Q: The target is the bacterial putative HTH-type transcriptional regulator YybR: MNKDNYCPLNYTMNLIGTKWKPLILFHLLDGPLRSGLLQKKITGISNKMFTQTVRELEKDGLISRKVFAVVPPKVEYKLSLRGISLEGVLRSMDEWGLQDNQTEKKVH

The starting minibinder is: DEEDEDFDYEDIIEFLLNLVDDETLERLPPDIREKYIAFVERLFAGEELSEEEKAKEEIELREIRKEVRRIKKELAQ

Here is the predicted structure of the unmutated complex.
């Protein structure tokens, strides 16, 4: 690792730096959600992006999956401990968005 | 929704695991529903498939996904 160019934010962005990852993590802050409901909470996410994103988040240990062995399978996602550690980051992103959006509307 | 050809084998499995509910299952054509149930039973049994078996399964799974996608579109209207 080149210490002179080290940027911890780059590490964070490599982990959660897509549109969908922070959104999925944010909606799991209040507890576990069934996969279908989780998808519905994220406006505009395609089936492909949803399935790929939860797969990546699980691979990186940010969420865990509970699968109920019935037909059709019932799948529930929740934050792992690592995922929970991002709570402050995710809430700060949400708060900044709220404040900035209100400022932009007042200027217009 | 995205086109079926953008999904690889693992993507299709994840789609069918996460995004099929009871109403969708009930609306599937009977032959497709039977294939879906067989797939789920294989998945829970933990069977390892050869590459040739995966290729055969992928063909069936793509057929199932097309029908699931059609039904989900109908239900969203």
């Amino acid at each position: 690792m080149n210490k002179d160019n080290y940027c911890p934010l780059n590490y964070t962005m490599n982990l959660i730096g897509t549109k969908w990852k922070p959104l999925i993590l944010f909606h799991l802050l209040d507890g576990p959600l069934r996969s279908g409901l989780l998808q519905k909470k994220i406006t505009g996410i395609s089936n492909k992006m949803f399935t790929q994103t939860v797969r990546e988040l699980e691979k990186d240990g940010l969420i865990s999956r509970k699968v109920f062995a019935v037909v059709p399978p019932k799948v529930e996602y929740k934050l792992s401990l690592r995922g929970i550690s991002l709570e402050g980051v995710l809430r700060s992103m949400d708060e900044w968005g709220l404040q900035d959006n209100q400022t932009e509307k007042k200027v217009h | 929704d995205e086109e079926d050809e953008d999904f690889d084998y693992e993507d299709i499995i994840e789609f069918l695991l996460n995004l099929v509910d009871d109403e969708t299952l009930e609306r599937l054509p009977p032959d497709i529903r039977e294939k879906y149930i067989a797939f789920v039973e294989r998945l829970f049994a933990g069977e390892e498939l050869s590459e040739e078996e995966k290729a055969k399964e992928e063909i069936e799974l793509r057929e199932i996904r097309k029908e699931v996608r059609r039904i989900k579109k109908e239900l969203a209207q």

A: All structures and binding outcomes here are computed predictions, not measurements.

Q: What happens with E10Q/L17S/D22S/Y36F?

A: It brings a large predicted loss, and the starting design remains the parent for the next swaps. In the parent, binder Leu17 rests against target Pro73 and Val75, while binder Glu10 meets target Arg55 and binder Tyr36 meets target Pro72. Serine may be too small and polar to replace that leucine, but the candidate cannot be placed reliably, and no swap is isolated.

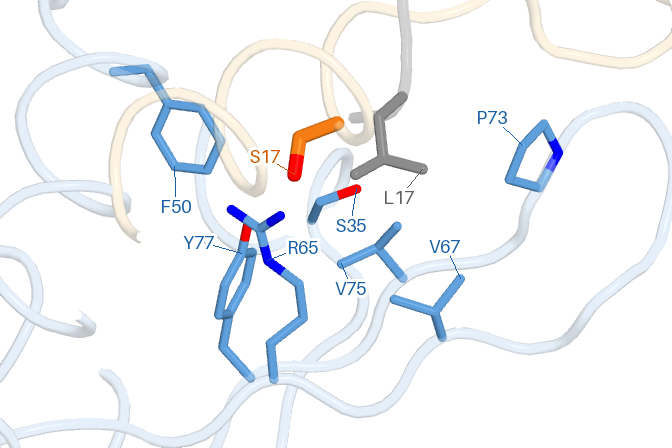
L17S is overlaid on the parent's pose, with the old side chain gray, the new one orange and target residues, including Pro73 and Val75, blue. Only one of the repeated predictions is pictured each time, with dashes for its possible hydrogen bonds; the text goes by what most predictions agree on, which may be fewer bonds.

Q: And D6I/E10Q/N18T/V20F?

A: Again the predicted loss is large, with no dependable binding position. In the parent, binder Asn18 hydrogen-bonds to target Ser35 and Tyr77, and binder loop residues Asp6 and Val20 touch target Lys48 and Pro72, respectively. Disturbing any of these could matter.

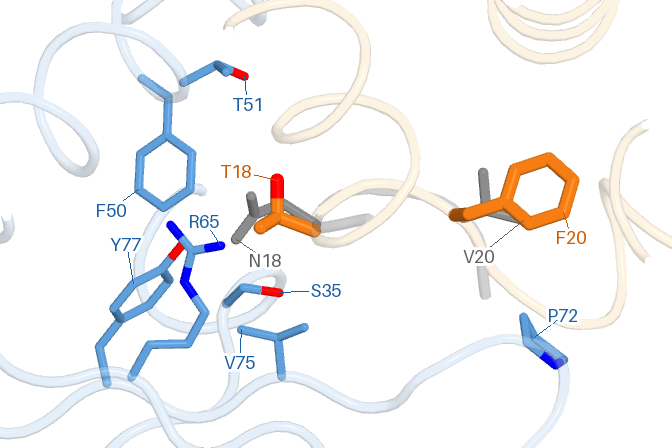
N18T/V20F appears with target Ser35, Pro72 and Tyr77.

Q: How does D1H/E14L/Y36F/F44V fare?

A: This candidate takes a large predicted loss, and its placement is uncertain. It removes the charge that pairs binder Glu14 with target Arg65, along with the ring of binder Phe44, which covers target Val67, Ala69, Val70 and Pro73. The swaps' effects cannot be separated.

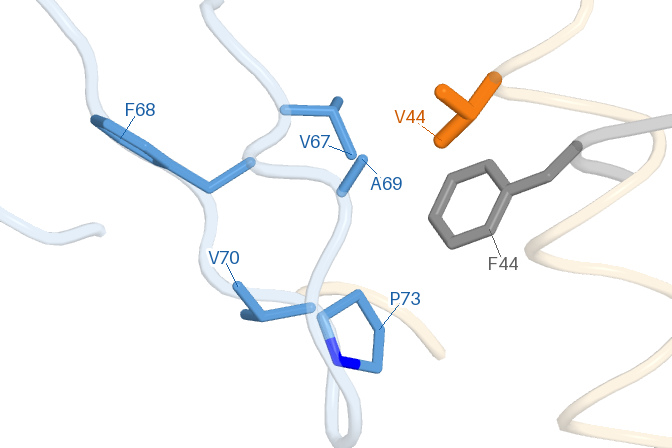
F44V is shown beside target Val67, Ala69, Val70 and Pro73.

Q: What about L25F?

A: A predicted gain makes this the new parent. In the binder's second helix, Phe25 lies against target Val71 and Pro72, just as leucine does. The broader ring plausibly covers this nonpolar loop better. Elsewhere, binder Glu3 picks up a hydrogen bond to target Asn47.

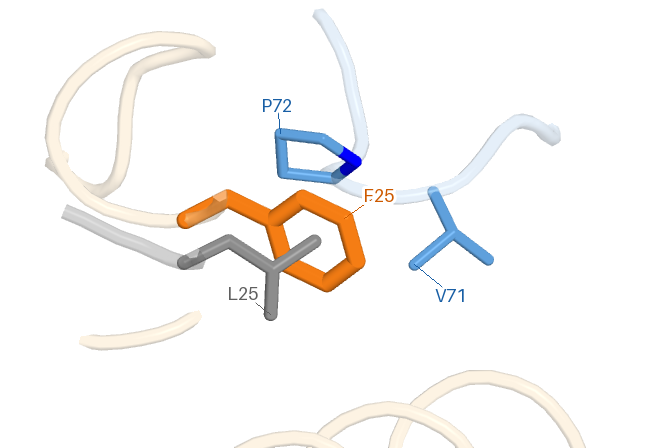
L25F is drawn with target Val71 and Pro72.

Q: What comes of E3D/E10Q/L19T/V20S?

A: The result is a predicted loss. Binder Asp3 lacks the hydrogen bond to target Asn47, and binder Gln10 touches target Arg55 without the parent's salt bridge. Binder Leu19 reaches target Gln39, Asn47 and Phe50, whereas threonine only grazes Asn47. A new hydrogen bond from binder Ser20 to the backbone of target Pro73 apparently cannot compensate.

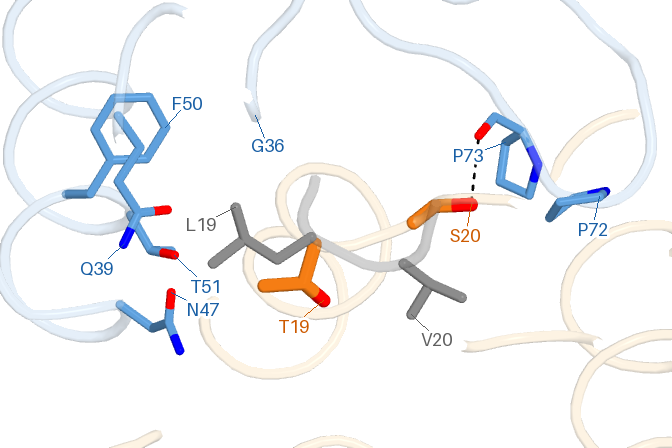
L19T/V20S appears near target Gln39, Asn47, Phe50 and Pro73.

Q: What does D11E do?

A: Predicted binding is essentially unchanged, so the parent stays. Either acid at this first-helix position only brushes target Lys48, Gln52 and Arg55, suggesting that extra length with the same charge adds little.

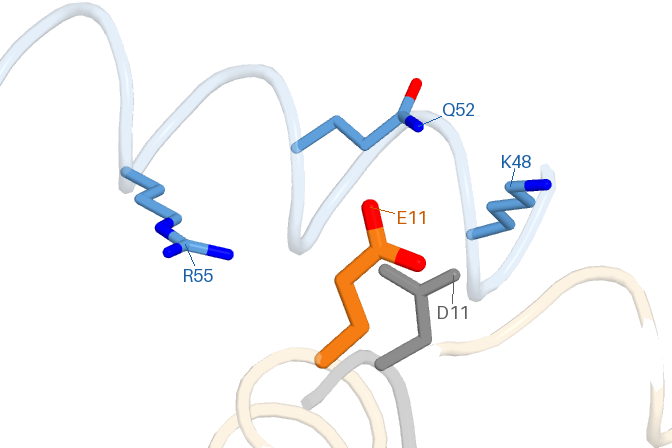
D11E is shown with target Lys48, Gln52 and Arg55.

Q: And E14I?

A: It yields a predicted gain and is carried forward. Binder Ile14, in the first helix, trades glutamate's salt bridge with target Arg65 for packing against that residue, and still touches target Thr51 and Arg55. Arginine has a hydrocarbon stem and threonine a methyl group, which may explain why a nonpolar side chain suits this polar-looking patch. Binder Asp8 also gains a salt bridge to target Arg55.

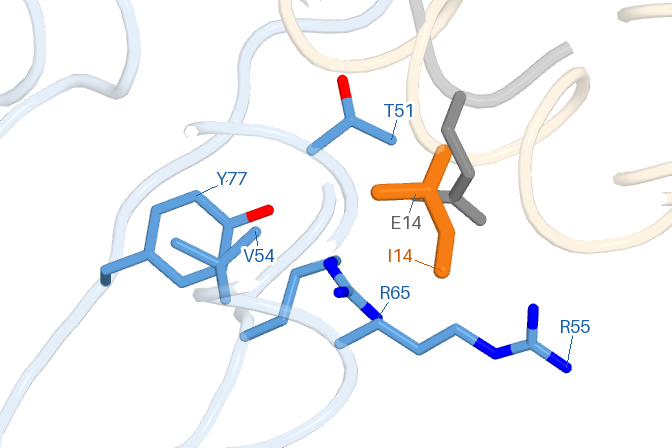
E14I sits among target Thr51, Arg55 and Arg65.

Q: How does V20I turn out?

A: It causes a large predicted loss. Valine and isoleucine in this binder loop both skim target Pro72 and Pro73. Binder Leu17 loses contact with target Val75 and binder Tyr36 gains one with target Pro73, but such small shifts do not explain the size of the drop.

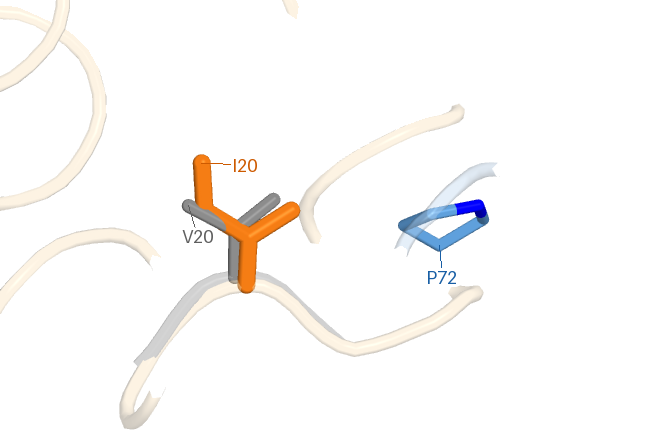
V20I is drawn beside target Pro72.

Q: What about D4I/D11L/N18Q/L19Y?

A: Together they give a predicted gain, and all enter the parent. Binder Ile4 newly touches target Lys48. Binder Leu11 gives up a salt bridge to target Arg55 but lies across target Thr51, Gln52 and Arg55. The longer binder Gln18 keeps the hydrogen bond to target Tyr77, loses the one to target Ser35 and adds one to target Thr51. Binder Tyr19 adds another to target Gln39. No single swap can claim the credit.

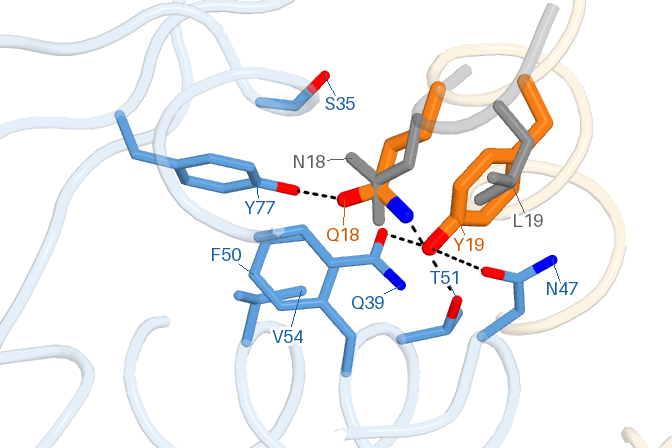
N18Q/L19Y appears with target Gln39, Thr51 and Tyr77.

Q: What is the effect of E41A?

A: The prediction stays about level, and the swap is not kept. Neither side chain at this position in the binder's third helix makes lasting contact with the target.

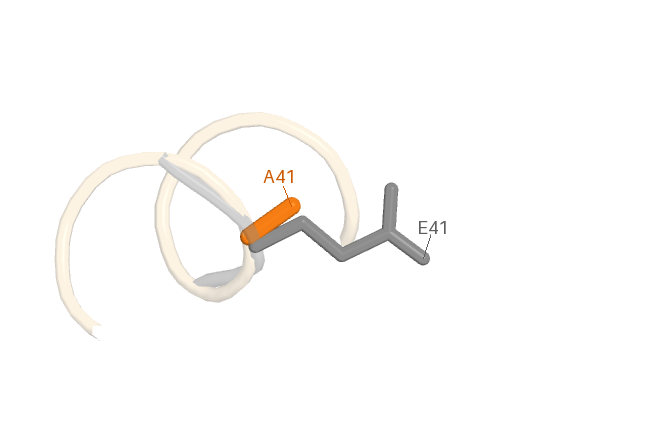
E41A is shown with no target residue near enough to draw.

Q: And Q18V?

A: This one is a predicted loss. Binder Val18 touches only target Ser35, giving up glutamine's hydrogen bonds to target Thr51 and Tyr77 and its packing against target Phe50, Val75 and Tyr77. Valine is probably too short for the site, and its side chain cannot hydrogen-bond.

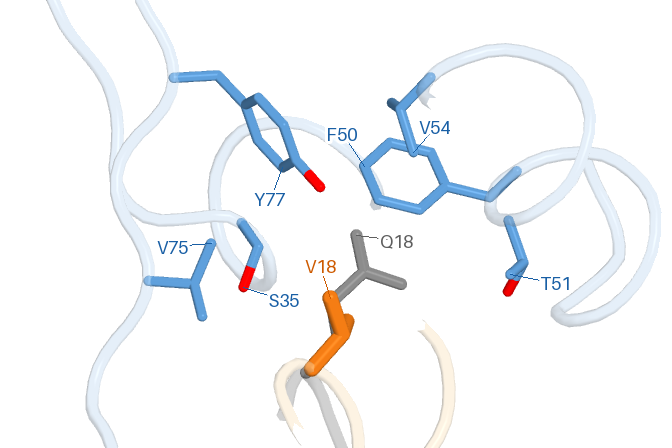
Q18V faces target Ser35, Phe50, Thr51 and Tyr77.

Q: How does R69L do?

A: There is no clear predicted gain or loss, so the parent stands. In the binder's fourth helix, neither arginine nor leucine steadily engages the target.

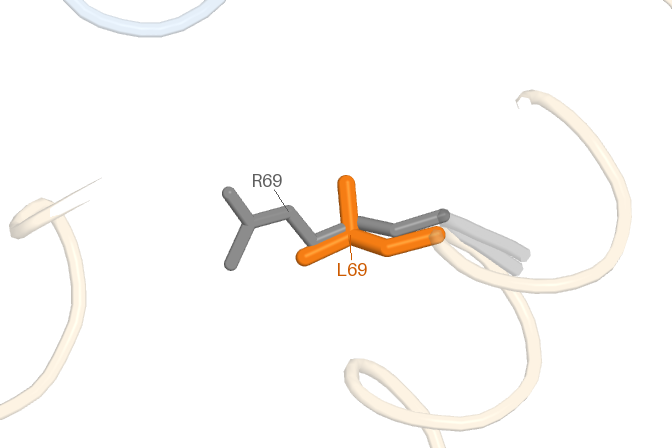
R69L is drawn without target residues, as none lies close enough.

Q: What happens with I4D/F7W/Q18I/Y19H?

A: It is a predicted tie, and the parent is retained. Binder Asp4 lets go of target Lys48, and binder Trp7 misses target Gln52. Binder Ile18 lacks glutamine's hydrogen bonds but, unlike valine, still reaches target Phe50 and Val75. Binder His19 hydrogen-bonds to target Thr51 and the backbone of target Asn47 instead of target Gln39. These new bonds may offset what is lost.

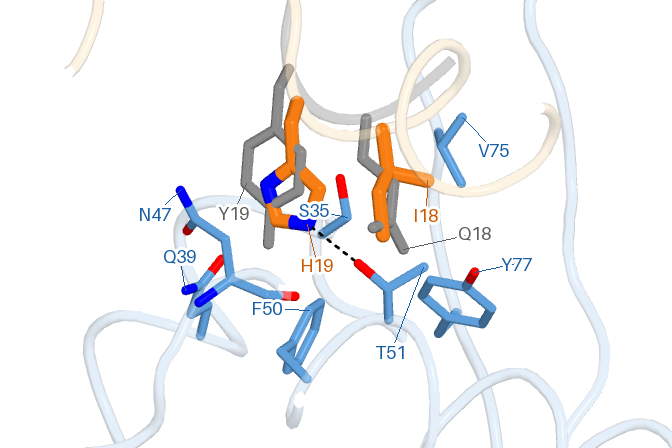
Q18I/Y19H appears with target Asn47, Phe50, Thr51 and Val75.

Q: What about L17P?

A: A large predicted loss follows, with no reliable bound arrangement. In the parent, binder Leu17 sits against target Val67 and Pro73. Proline lacks the backbone hydrogen that helical bonding needs, so it probably distorts the first helix as well as removing that packing.

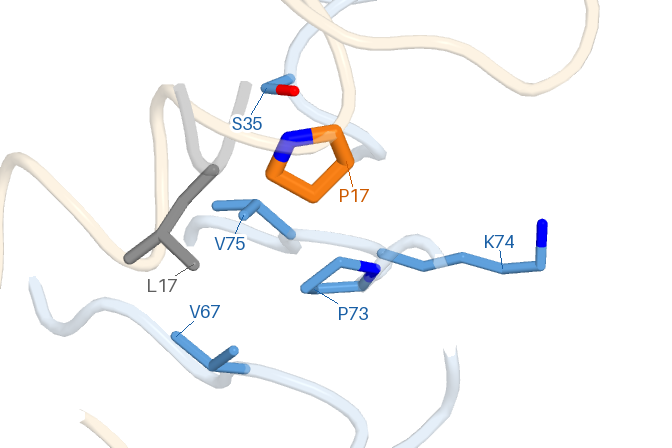
L17P is overlaid on the parent's pose near target Val67, Pro73 and Val75.

Q: And L11S?

A: The candidate shows a predicted loss. Binder Ser11 hydrogen-bonds to target Arg55, but leucine's packing across target Thr51, Gln52 and Arg55 disappears. Covering this surface seems worth more than a small polar contact. Binder Glu10 also loses its salt bridge to target Lys59.

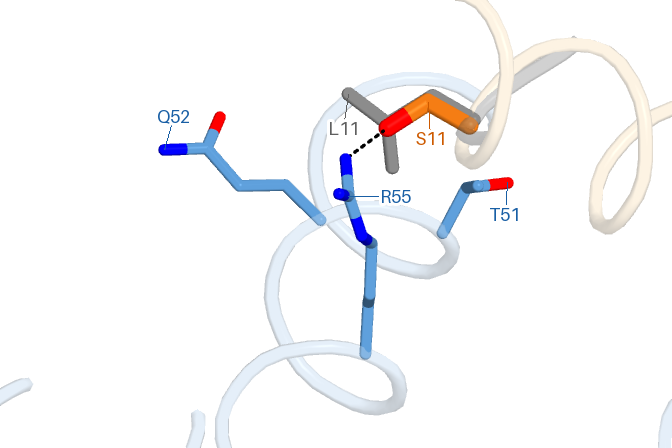
L11S is shown against target Thr51, Gln52 and Arg55.

Q: What comes of I12L/I37L/F44L/R65I?

A: It earns a predicted gain and becomes the parent, though the contacts do not readily say why. Binder Leu44 keeps only target Ala69 from the patch that phenylalanine covers. Before and after, binder position 37 hardly meets target Val71, and binder positions 12 and 65 have no stable target contact. Binder Asp22 gains a salt bridge to target Lys74, perhaps because the helices settle differently.

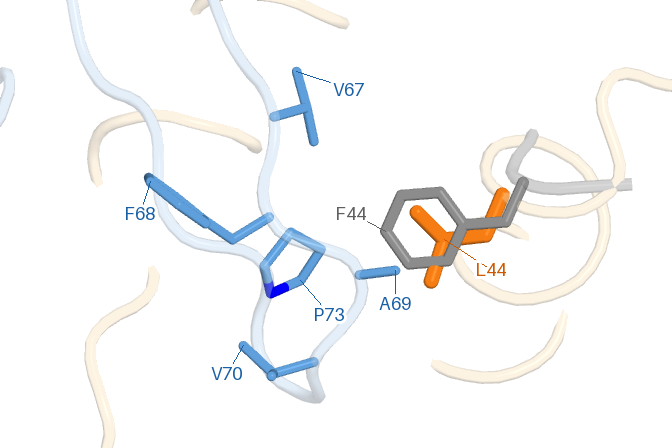
F44L is drawn with target Val67, Ala69, Val70 and Pro73.

Q: How does E10M/L11Y/D21Y/Y36M fare?

A: It suffers a large predicted loss and cannot be positioned with confidence. Methionine cannot form the salt bridges from binder Glu10 to target Arg55 and Lys59, and tyrosine may crowd the site of binder Leu11. The ring of binder Tyr36, which meets target Pro72, also goes. Which swap matters most is unresolved.

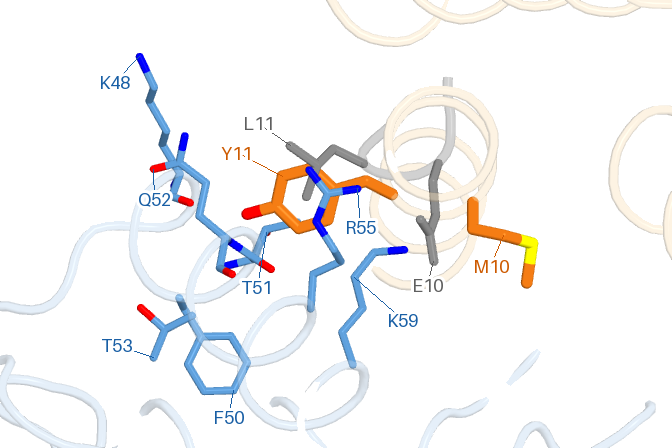
E10M/L11Y is overlaid on the parent's pose by target Thr51, Gln52, Arg55 and Lys59.

Q: Which design is best overall?

A: The one carrying D4I/D11L/I12L/E14I/N18Q/L19Y/L25F/I37L/F44L/R65I, a large predicted gain over the start with a confidently modelled interface.

Its sequence is: DEEIEDFDYELLIIFLLQYVDDETFERLPPDIREKYLAFVERLLAGEELSEEEKAKEEIELREIIKEVRRIKKELAQ

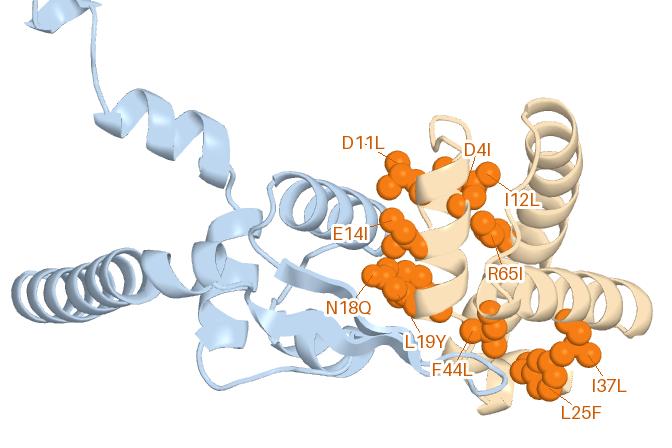
The final complex shows the target in pale blue and the binder in pale orange, with side chains that differ from the start as orange spheres.

Q: What does this target want from a binder?

A: The predictions favor a first helix that lays nonpolar side chains, binder Leu11 and Ile14, across target Thr51, Gln52, Arg55 and Arg65, with binder Phe7 alongside. Acidic binder residues Asp6, Asp8, Glu10 and Asp22 pair with the target's surrounding positive charges. Binder position 18 appears to need enough reach to meet target Phe50: glutamine does so while hydrogen-bonding, and isoleucine is tolerated alongside other swaps. At binder position 19, a ring able to hydrogen-bond seems suitable. Along the target's nonpolar stretch from Val67 to Pro73, the favored design places binder Leu17 and aromatic Phe25, supported by binder Tyr36, Val40 and Leu44.

In the binder, the predictions argue against proline at 17, serine at 11, valine at 18 and isoleucine at 20. Every candidate replacing Val20 shows a predicted loss. So does every one replacing Glu10 or Tyr36, though those swaps never come alone, making it prudent to keep these residues without establishing that they are essential.